# Mutating a nanobody against a PC4 domain protein

The target is a transcriptional coactivator p15 (PC4) C-terminal domain-containing protein from Planctomycetaceae.

Target sequence: MTQQNQPIRRLRIGNIGAAIFENRTEEGKTFYNVQFTRGYRTDDGWKNTRSFGKDDLLAHAKLCDQAHSWICEQLQAEPSESIGDSEE

Starting nanobody, numbered sequentially like the target: EVKLVESGGGLVQPGGSLRLSCAASGSDDIFFRMGWYRQTPGKQRDLVADIDLDGGTEYGDSVKGRFTISRDNTKNTVYLQMNSLKPEDTAVYYCYGALFGEDTYWGQGTQVTVSS

Predicted complex (target, then binder):
Amino acid sequence: MTQQNQPIRRLRIGNIGAAIFENRTEEGKTFYNVQFTRGYRTDDGWKNTRSFGKDDLLAHAKLCDQAHSWICEQLQAEPSESIGDSEE
Amino acid sequence: EVKLVESGGGLVQPGGSLRLSCAASGSDDIFFRMGWYRQTPGKQRDLVADIDLDGGTEYGDSVKGRFTISRDNTKNTVYLQMNSLKPEDTAVYYCYGALFGEDTYWGQGTQVTVSS
């Protein structure tokens, strides 16, 4: 697993965010990881959680679909860099 | 280092207007929500207004119709136009910004005083 500093892409629907990270294996193969977060209001401003309620699930699913599509587009744009390598 | 810098506070007569600004520096990310809370001594902070990246707004009940929030996402900056100011609007106004996966960022506060 190569190092991960900043997301290369952020997606959002309402108060739910997806952060996409680009990584490389030691062999130079590109792979992506996605982290999801939901923001909510408190008396001290907005807080973050990795838990999602019933009413968040469809937006979460849409973000999964958007992130997946974006990642697939990146991998298609780099077919020679991703050929044959496995993810680690 | 992420910093929020408020400006535009001060002393104003009842019925007057002020415009607050808050600019974020040191962040590579655009806050998904920015806004203002205010606090008087001995009381909890109250929401004044905030605005998301899509322009969705929320206002505290006591300021609806008098205050207008807006933002410039290219500058990561939020503005609060305060009209028809009343003595009960006197408070320290704190800018805030929210990023996914991080605790809320707060400014140091700017004093607004509405007095004859």

All structures and changes in binding described here come from computation, not experiment.

1. The double mutation Glu58→Asn + Tyr96→Arg ranks worse than the starting design. Originally, Glu58 in the nanobody's CDR2 forms a salt bridge with target Arg41, while Tyr96 in CDR3 lies against target Trp46 and hydrogen-bonds to it. The variant removes an acid and adds a base near a positively charged target residue, which may be unfavorable. It cannot be placed reliably on the target, so its new contacts are unknown.

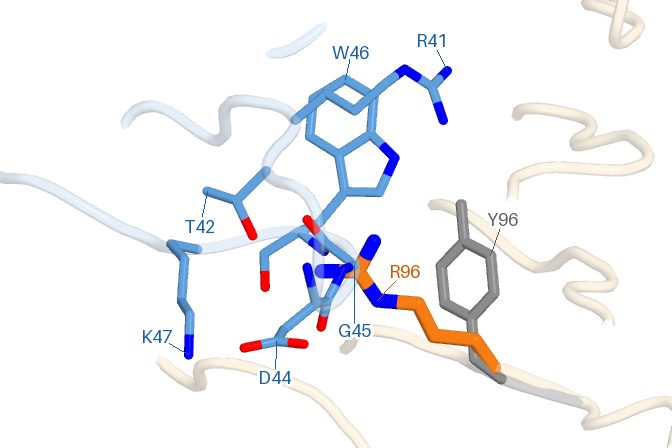
Tyr96→Arg laid onto the earlier design's pose near target Arg41, Gly45 and Trp46, with the old side chain gray, the new one orange and target residues blue. Here and below, any dashes link polar atoms that lie close in one sampled model; some don't hold up in repeat predictions, and the text doesn't count them.

2. Arg33→Met, in CDR1, ranks about the same as the starting design. Methionine preserves the contact with target Trp46 and removes a positive charge from beside target Arg41. That relief may be offset elsewhere, since the nanobody loses the Glu58 salt bridge, the Tyr96 hydrogen bond and the packing of Asp29 against target Arg10. The mutation is not kept.

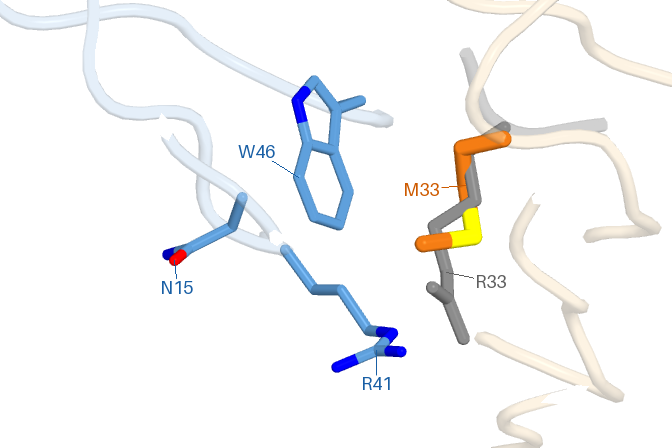
Arg33→Met with target Asn15, Arg41 and Trp46.

3. Tyr96→Arg alone is predicted to impair binding. No dependable pose emerges, but the mutation trades an aromatic partner of target Trp46 for a flexible, charged chain. It is sufficient to lower the ranking without any change at nanobody position 58.

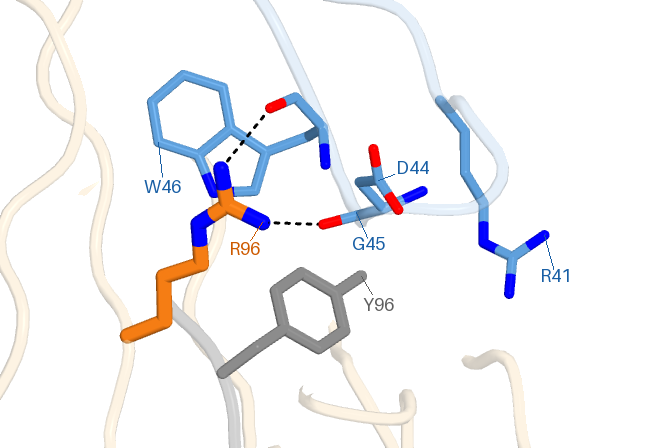
Tyr96→Arg with target Arg41, Asp44, Gly45 and Trp46.

4. Ala98→Phe, in CDR3, is predicted to improve binding. Alanine reaches only target Trp46, whereas the phenyl ring also covers Gly39, Lys47 and Asn48, probably filling space that a methyl group leaves empty. Its neighbors adjust: nanobody Leu99 now meets target Arg10, the Gly101 backbone bonds to target Thr37, and Tyr96 rests on target Gly45. Although Phe32 loses its contact with target Trp46 and Tyr96 its hydrogen bond, this becomes the best design so far.

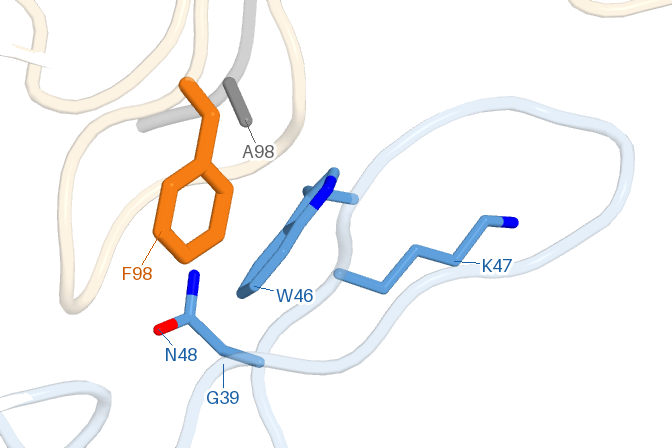
Ala98→Phe with target Gly39, Trp46, Lys47 and Asn48.

5. With Phe98 in place, Tyr96→Arg ranks far worse than the best design so far. The tyrosine being replaced now lies against target Gly45, and the variant has no trustworthy pose. Because the hydrogen bond to target Trp46 is already gone, the penalty more likely reflects the lost ring or the added charge.

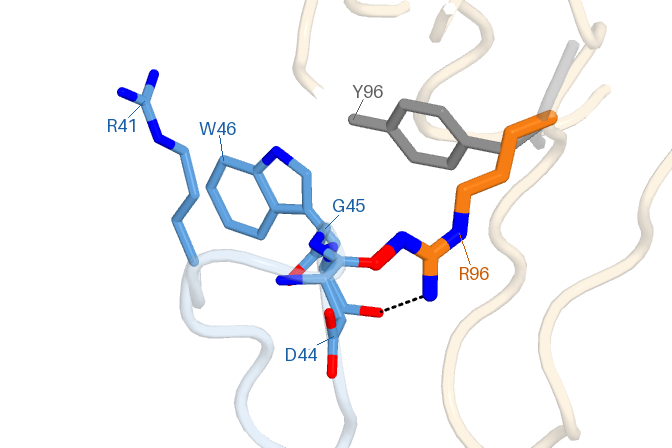
Tyr96→Arg in the Phe98 design, with target Arg41, Asp44, Gly45 and Trp46.

6. Tyr96→Arg + Gly101→Ala is expected to give a much weaker binder. Gly101, in CDR3, uses its backbone to hydrogen-bond to target Thr37 and Asn48, but the new pose is too uncertain to show whether alanine does likewise. Since Arg96 alone carries a large penalty, the result says little about the alanine.

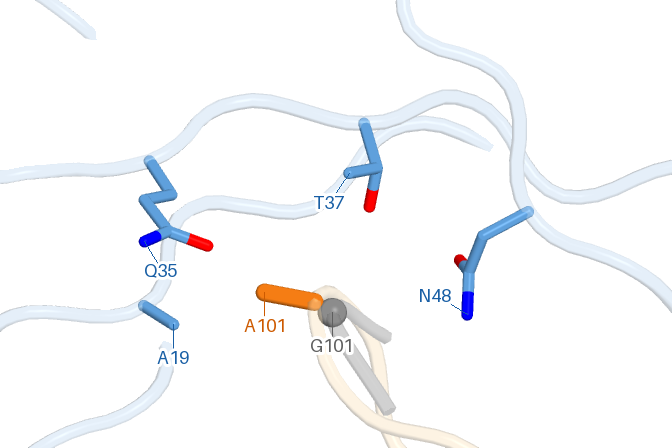
Gly101→Ala with target Ala19, Gln35, Thr37 and Asn48.

7. Glu58→Asn + Tyr96→Arg, now on the Phe98 design, is predicted to be very damaging. It gives up the salt bridge to target Arg41 and the ring against target Gly45, and no reliable pose results. Again Arg96 could account for the loss, leaving the effect of Asn58 unresolved.

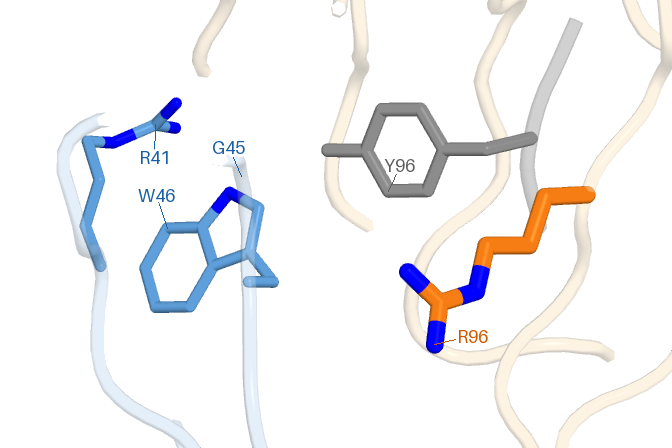
Tyr96→Arg with target Arg41, Gly45 and Trp46.

8. Arg33→Tyr + Thr104→Asp is expected to hurt. Beforehand, Arg33 lies against target Trp46, and Thr104 in CDR3 hydrogen-bonds to that residue's backbone. Aspartate cannot donate a hydrogen bond as the threonine hydroxyl can, and tyrosine may fit poorly where a flexible chain sat. With the variant's placement uncertain, either could be responsible.

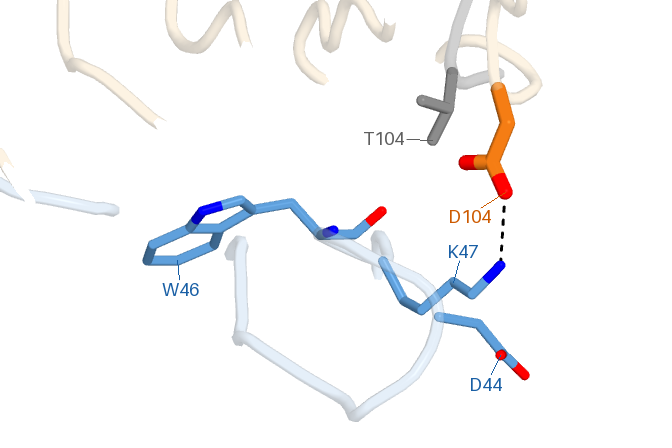
Thr104→Asp with target Asp44, Trp46 and Lys47.

9. Phe32→Leu + Glu102→Tyr ranks worse. In the best design so far, Phe32 of CDR1 rests against target Arg12, while Glu102 of CDR3 forms a salt bridge with target Arg10 and a backbone hydrogen bond with Asn48. Aromatic rings and carboxylates both suit arginine, and this variant removes one of each. It yields no convincing pose, and the two effects cannot be separated.

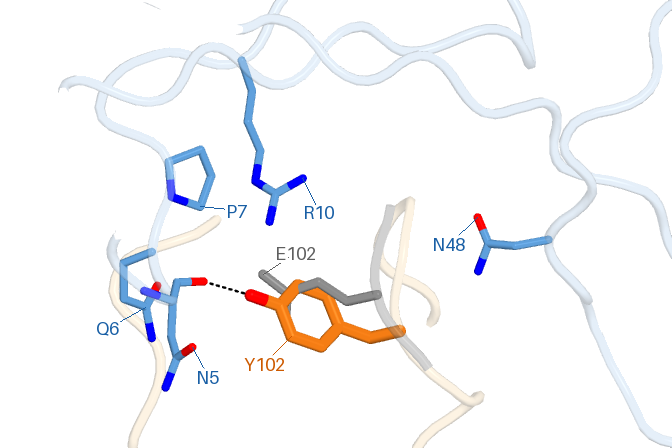
Glu102→Tyr with target Gln6, Pro7, Arg10 and Asn48.

10. Arg33→Met + Glu58→Asn is predicted to be advantageous. Methionine keeps the contact with target Trp46, asparagine lies against target Arg41 in place of the salt bridge, and nanobody Phe32 returns to Trp46. Plausibly, once the repelling Arg33 is gone, the acid at position 58 is less useful for balancing charge. Neither mutation has been tried alone in the Phe98 design, so the credit belongs to the pair, and both are carried forward.

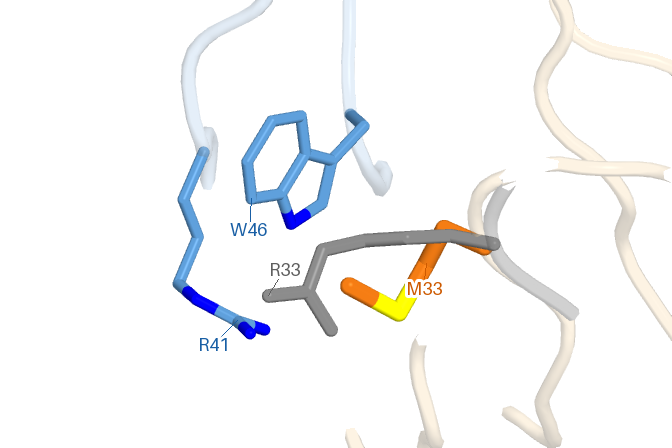
Arg33→Met with target Arg41 and Trp46.

11. Asp29→Leu, in CDR1, ranks far worse than the new best design so far. Aspartate sits against target Arg10 and forms a salt bridge with it, which leucine cannot do. The variant has no dependable pose, but the large penalty from a single mutation suggests that this charge pair is an important anchor.

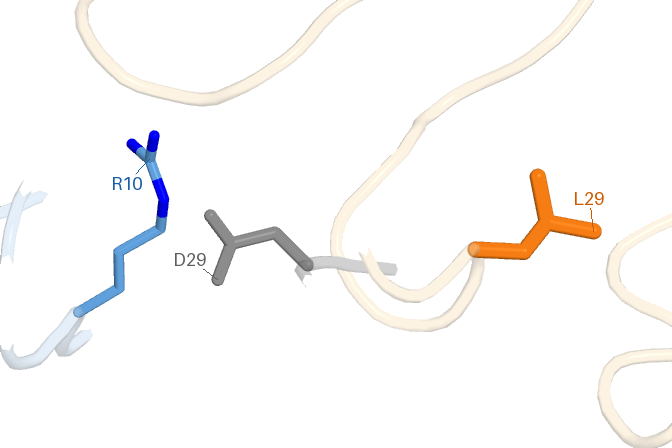
Asp29→Leu laid onto the earlier design's pose beside target Arg10.

12. Gly101→Thr + Thr104→Leu is predicted to impair binding severely. Thr101 retains the backbone bonds to target Thr37 and Asn48 and adds packing with Ala19, Gln35 and Thr37. Leu104 lies against target Gly45 and Trp46 but loses the hydrogen bond to the Trp46 backbone. Nanobody Tyr96 shifts from target Gly45 to Trp46, and framework residues Tyr37 and Trp106 lose their packing with target Asp43 and Asp44, respectively. The extra bulk may displace this target loop, though neither mutation is isolated.

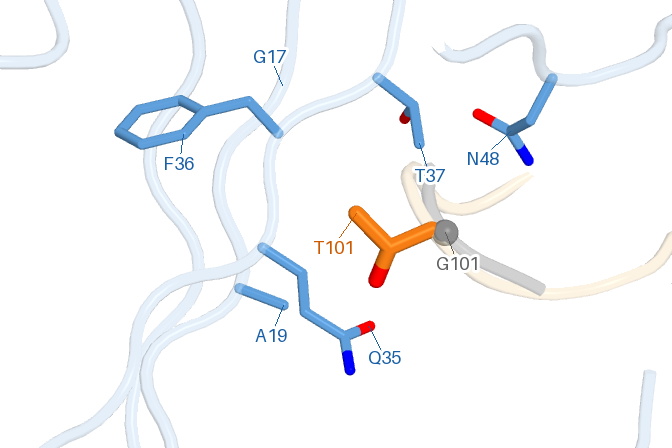
Gly101→Thr with target Ala19, Gln35, Thr37 and Asn48.

13. Asp50→Gly, in CDR2, is expected to produce a far weaker binder. The salt bridge to target Arg41 disappears, and glycine makes no lasting contact. Nanobody Leu47 picks up a contact with Arg41, and Tyr96 and Trp106 adjust against target Trp46 and Gly45, without making up the loss. With position 58 now neutral, Arg41 is probably left without an acidic partner; glycine may also loosen the nanobody's backbone.

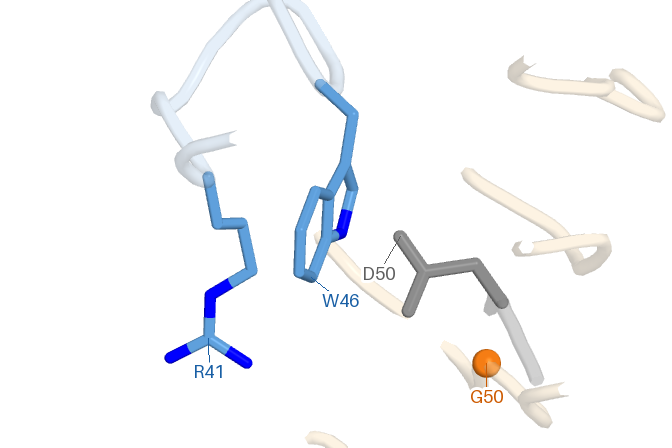
Asp50→Gly with target Arg41 and Trp46.

14. Asn58→Glu + Thr104→Pro ranks worse. The restored glutamate lies against target Arg41, as asparagine does, without recovering the salt bridge. Proline only grazes target Trp46 and loses the hydrogen bond to its backbone, while nanobody Asp50 gains one to Trp46. The missing threonine hydroxyl is a plausible cause, but the glutamate may contribute.

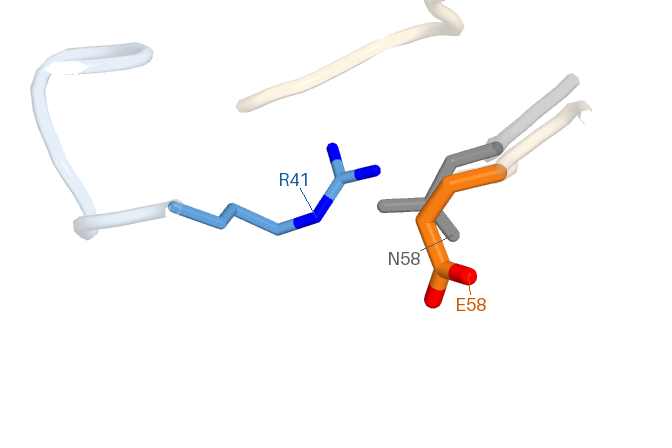
Asn58→Glu beside target Arg41.

15. Phe98→Val + Leu99→Pro is predicted to be highly damaging. Valine is too short to match the ring's reach across target Gly39, Trp46, Lys47 and Asn48. Leu99 makes a backbone hydrogen bond to target Asn48, and proline, which lacks an amide hydrogen and restricts the backbone, could disrupt it. Both explanations remain tentative because the variant cannot be positioned reliably.

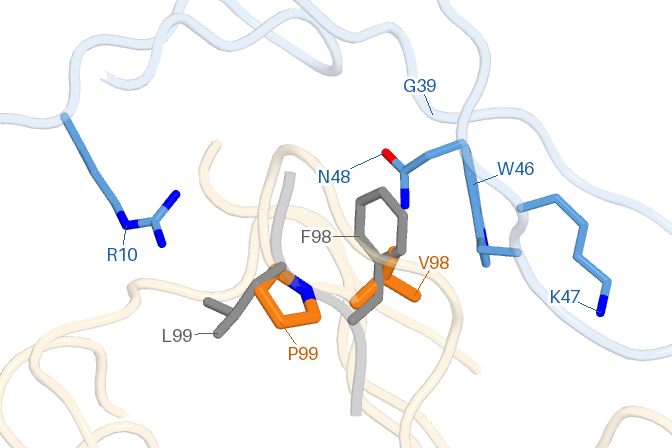
Phe98→Val + Leu99→Pro with target Arg10, Gly39, Trp46, Lys47 and Asn48.

16. Gly26→Ala + Phe100→Tyr is expected to weaken binding. In CDR1, Gly26 brushes target Gln6, while alanine makes no steady contact. In CDR3, Tyr100 preserves phenylalanine's backbone bond to target Arg10 and its packing with Arg12, Asn15, Ile16, Gly17 and Gly39, and adds a hydrogen bond to the Gly14 backbone. Nanobody Tyr37 loses a contact with target Asp44. These small changes do not clearly explain the lower ranking.

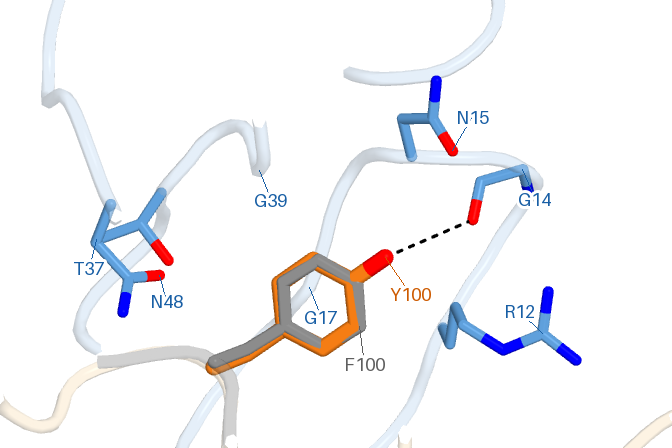
Phe100→Tyr with target Arg12, Gly14, Asn15, Gly17 and Gly39.

17. Asp28→Ile + Gly101→Ala ranks better. Asp28, in CDR1, has no stable target contact, and isoleucine only skims target Gln6. Ala101 keeps the backbone bonds to target Thr37 and Asn48. The contacts offer little explanation for the gain; alanine may steady CDR3 by limiting its flexibility, but the isoleucine could matter as well. Both mutations join the best design so far.

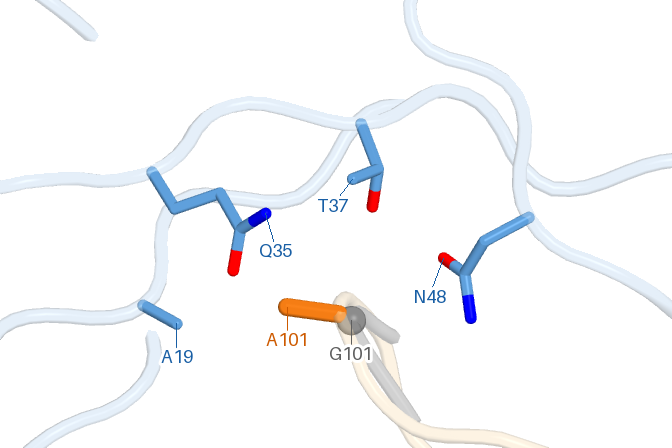
Gly101→Ala with target Ala19, Gln35, Thr37 and Asn48.

18. Tyr96→Arg + Glu102→Gln is expected to hurt greatly. Arg96 exchanges the packing on target Gly45 for a hydrogen bond to the Trp46 backbone. Gln102 keeps its backbone bond to target Asn48 but replaces the Arg10 salt bridge with hydrogen bonds to Arg10 and Gln6. Nanobody Tyr105 also bonds to target Gln6, and Phe100 gains contact with target Gly39. Meanwhile, nanobody Tyr37 loses its hold on target Thr42, Asp43 and Gly45 and bonds to the Asp44 backbone instead. This rearrangement suggests that Arg96 unsettles the contact with the target loop, and the lost salt bridge may add to the cost.

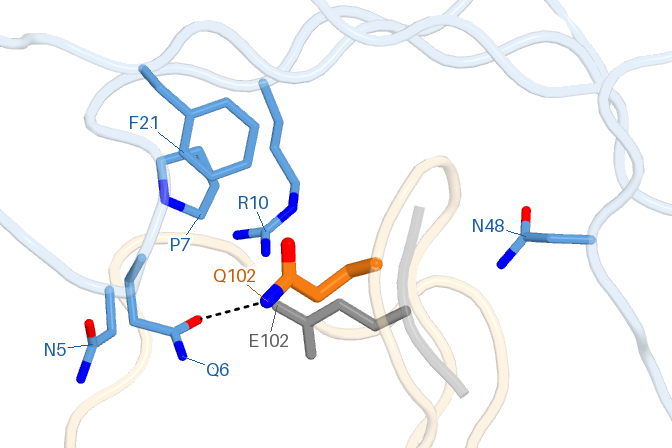
Glu102→Gln with target Gln6, Arg10 and Asn48.

The best design overall is variant 17, carrying Asp28→Ile + Arg33→Met + Glu58→Asn + Ala98→Phe + Gly101→Ala. It ranks far better than the starting nanobody, and its interface is predicted with moderate confidence.

Final sequence: EVKLVESGGGLVQPGGSLRLSCAASGSIDIFFMMGWYRQTPGKQRDLVADIDLDGGTNYGDSVKGRFTISRDNTKNTVYLQMNSLKPEDTAVYYCYGFLFAEDTYWGQGTQVTVSS

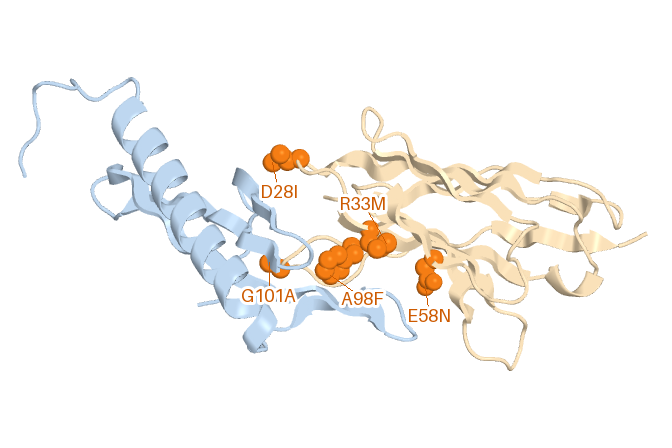
The final complex, with the target pale blue, the nanobody pale orange and side chains that differ from the start shown as orange spheres.

For this target, the predictions favor acidic side chains facing its arginines: nanobody Asp29 and Glu102 at Arg10, Asp50 at Arg41, and Asp54 at Arg12. The evidence is strongest for Asp29 and Asp50, each replaced on its own, while Asp54 is untested. Not every acid is needed, since neutral Asn58 is favored together with Met33.

The modelled interface also relies on nonpolar packing. Target Trp46 is met by nanobody Phe32, Met33 and a large aromatic residue at position 98, the clearest single gain. Nanobody Phe100 covers target Arg12 and Asn15 through Gly17. Positions 99 to 102 supply backbone hydrogen bonds to target Arg10, Thr37 and Asn48, and a small residue suits position 101, with alanine favored alongside Ile28. Nanobody Tyr37, Tyr96 and Trp106 hold the target segment from Thr42 to Gly45, and the Thr104 hydroxyl bonds to the Trp46 backbone.

Above all, the predictions argue against arginine at nanobody position 96 and against removing the acids at 29 and 50. Less directly, since these changes come only in pairs, they disfavor shrinking Phe98, placing proline at 99, or replacing Glu102 or Thr104. Added contacts do not by themselves improve predicted binding, particularly when an existing salt bridge or hydrogen bond is given up.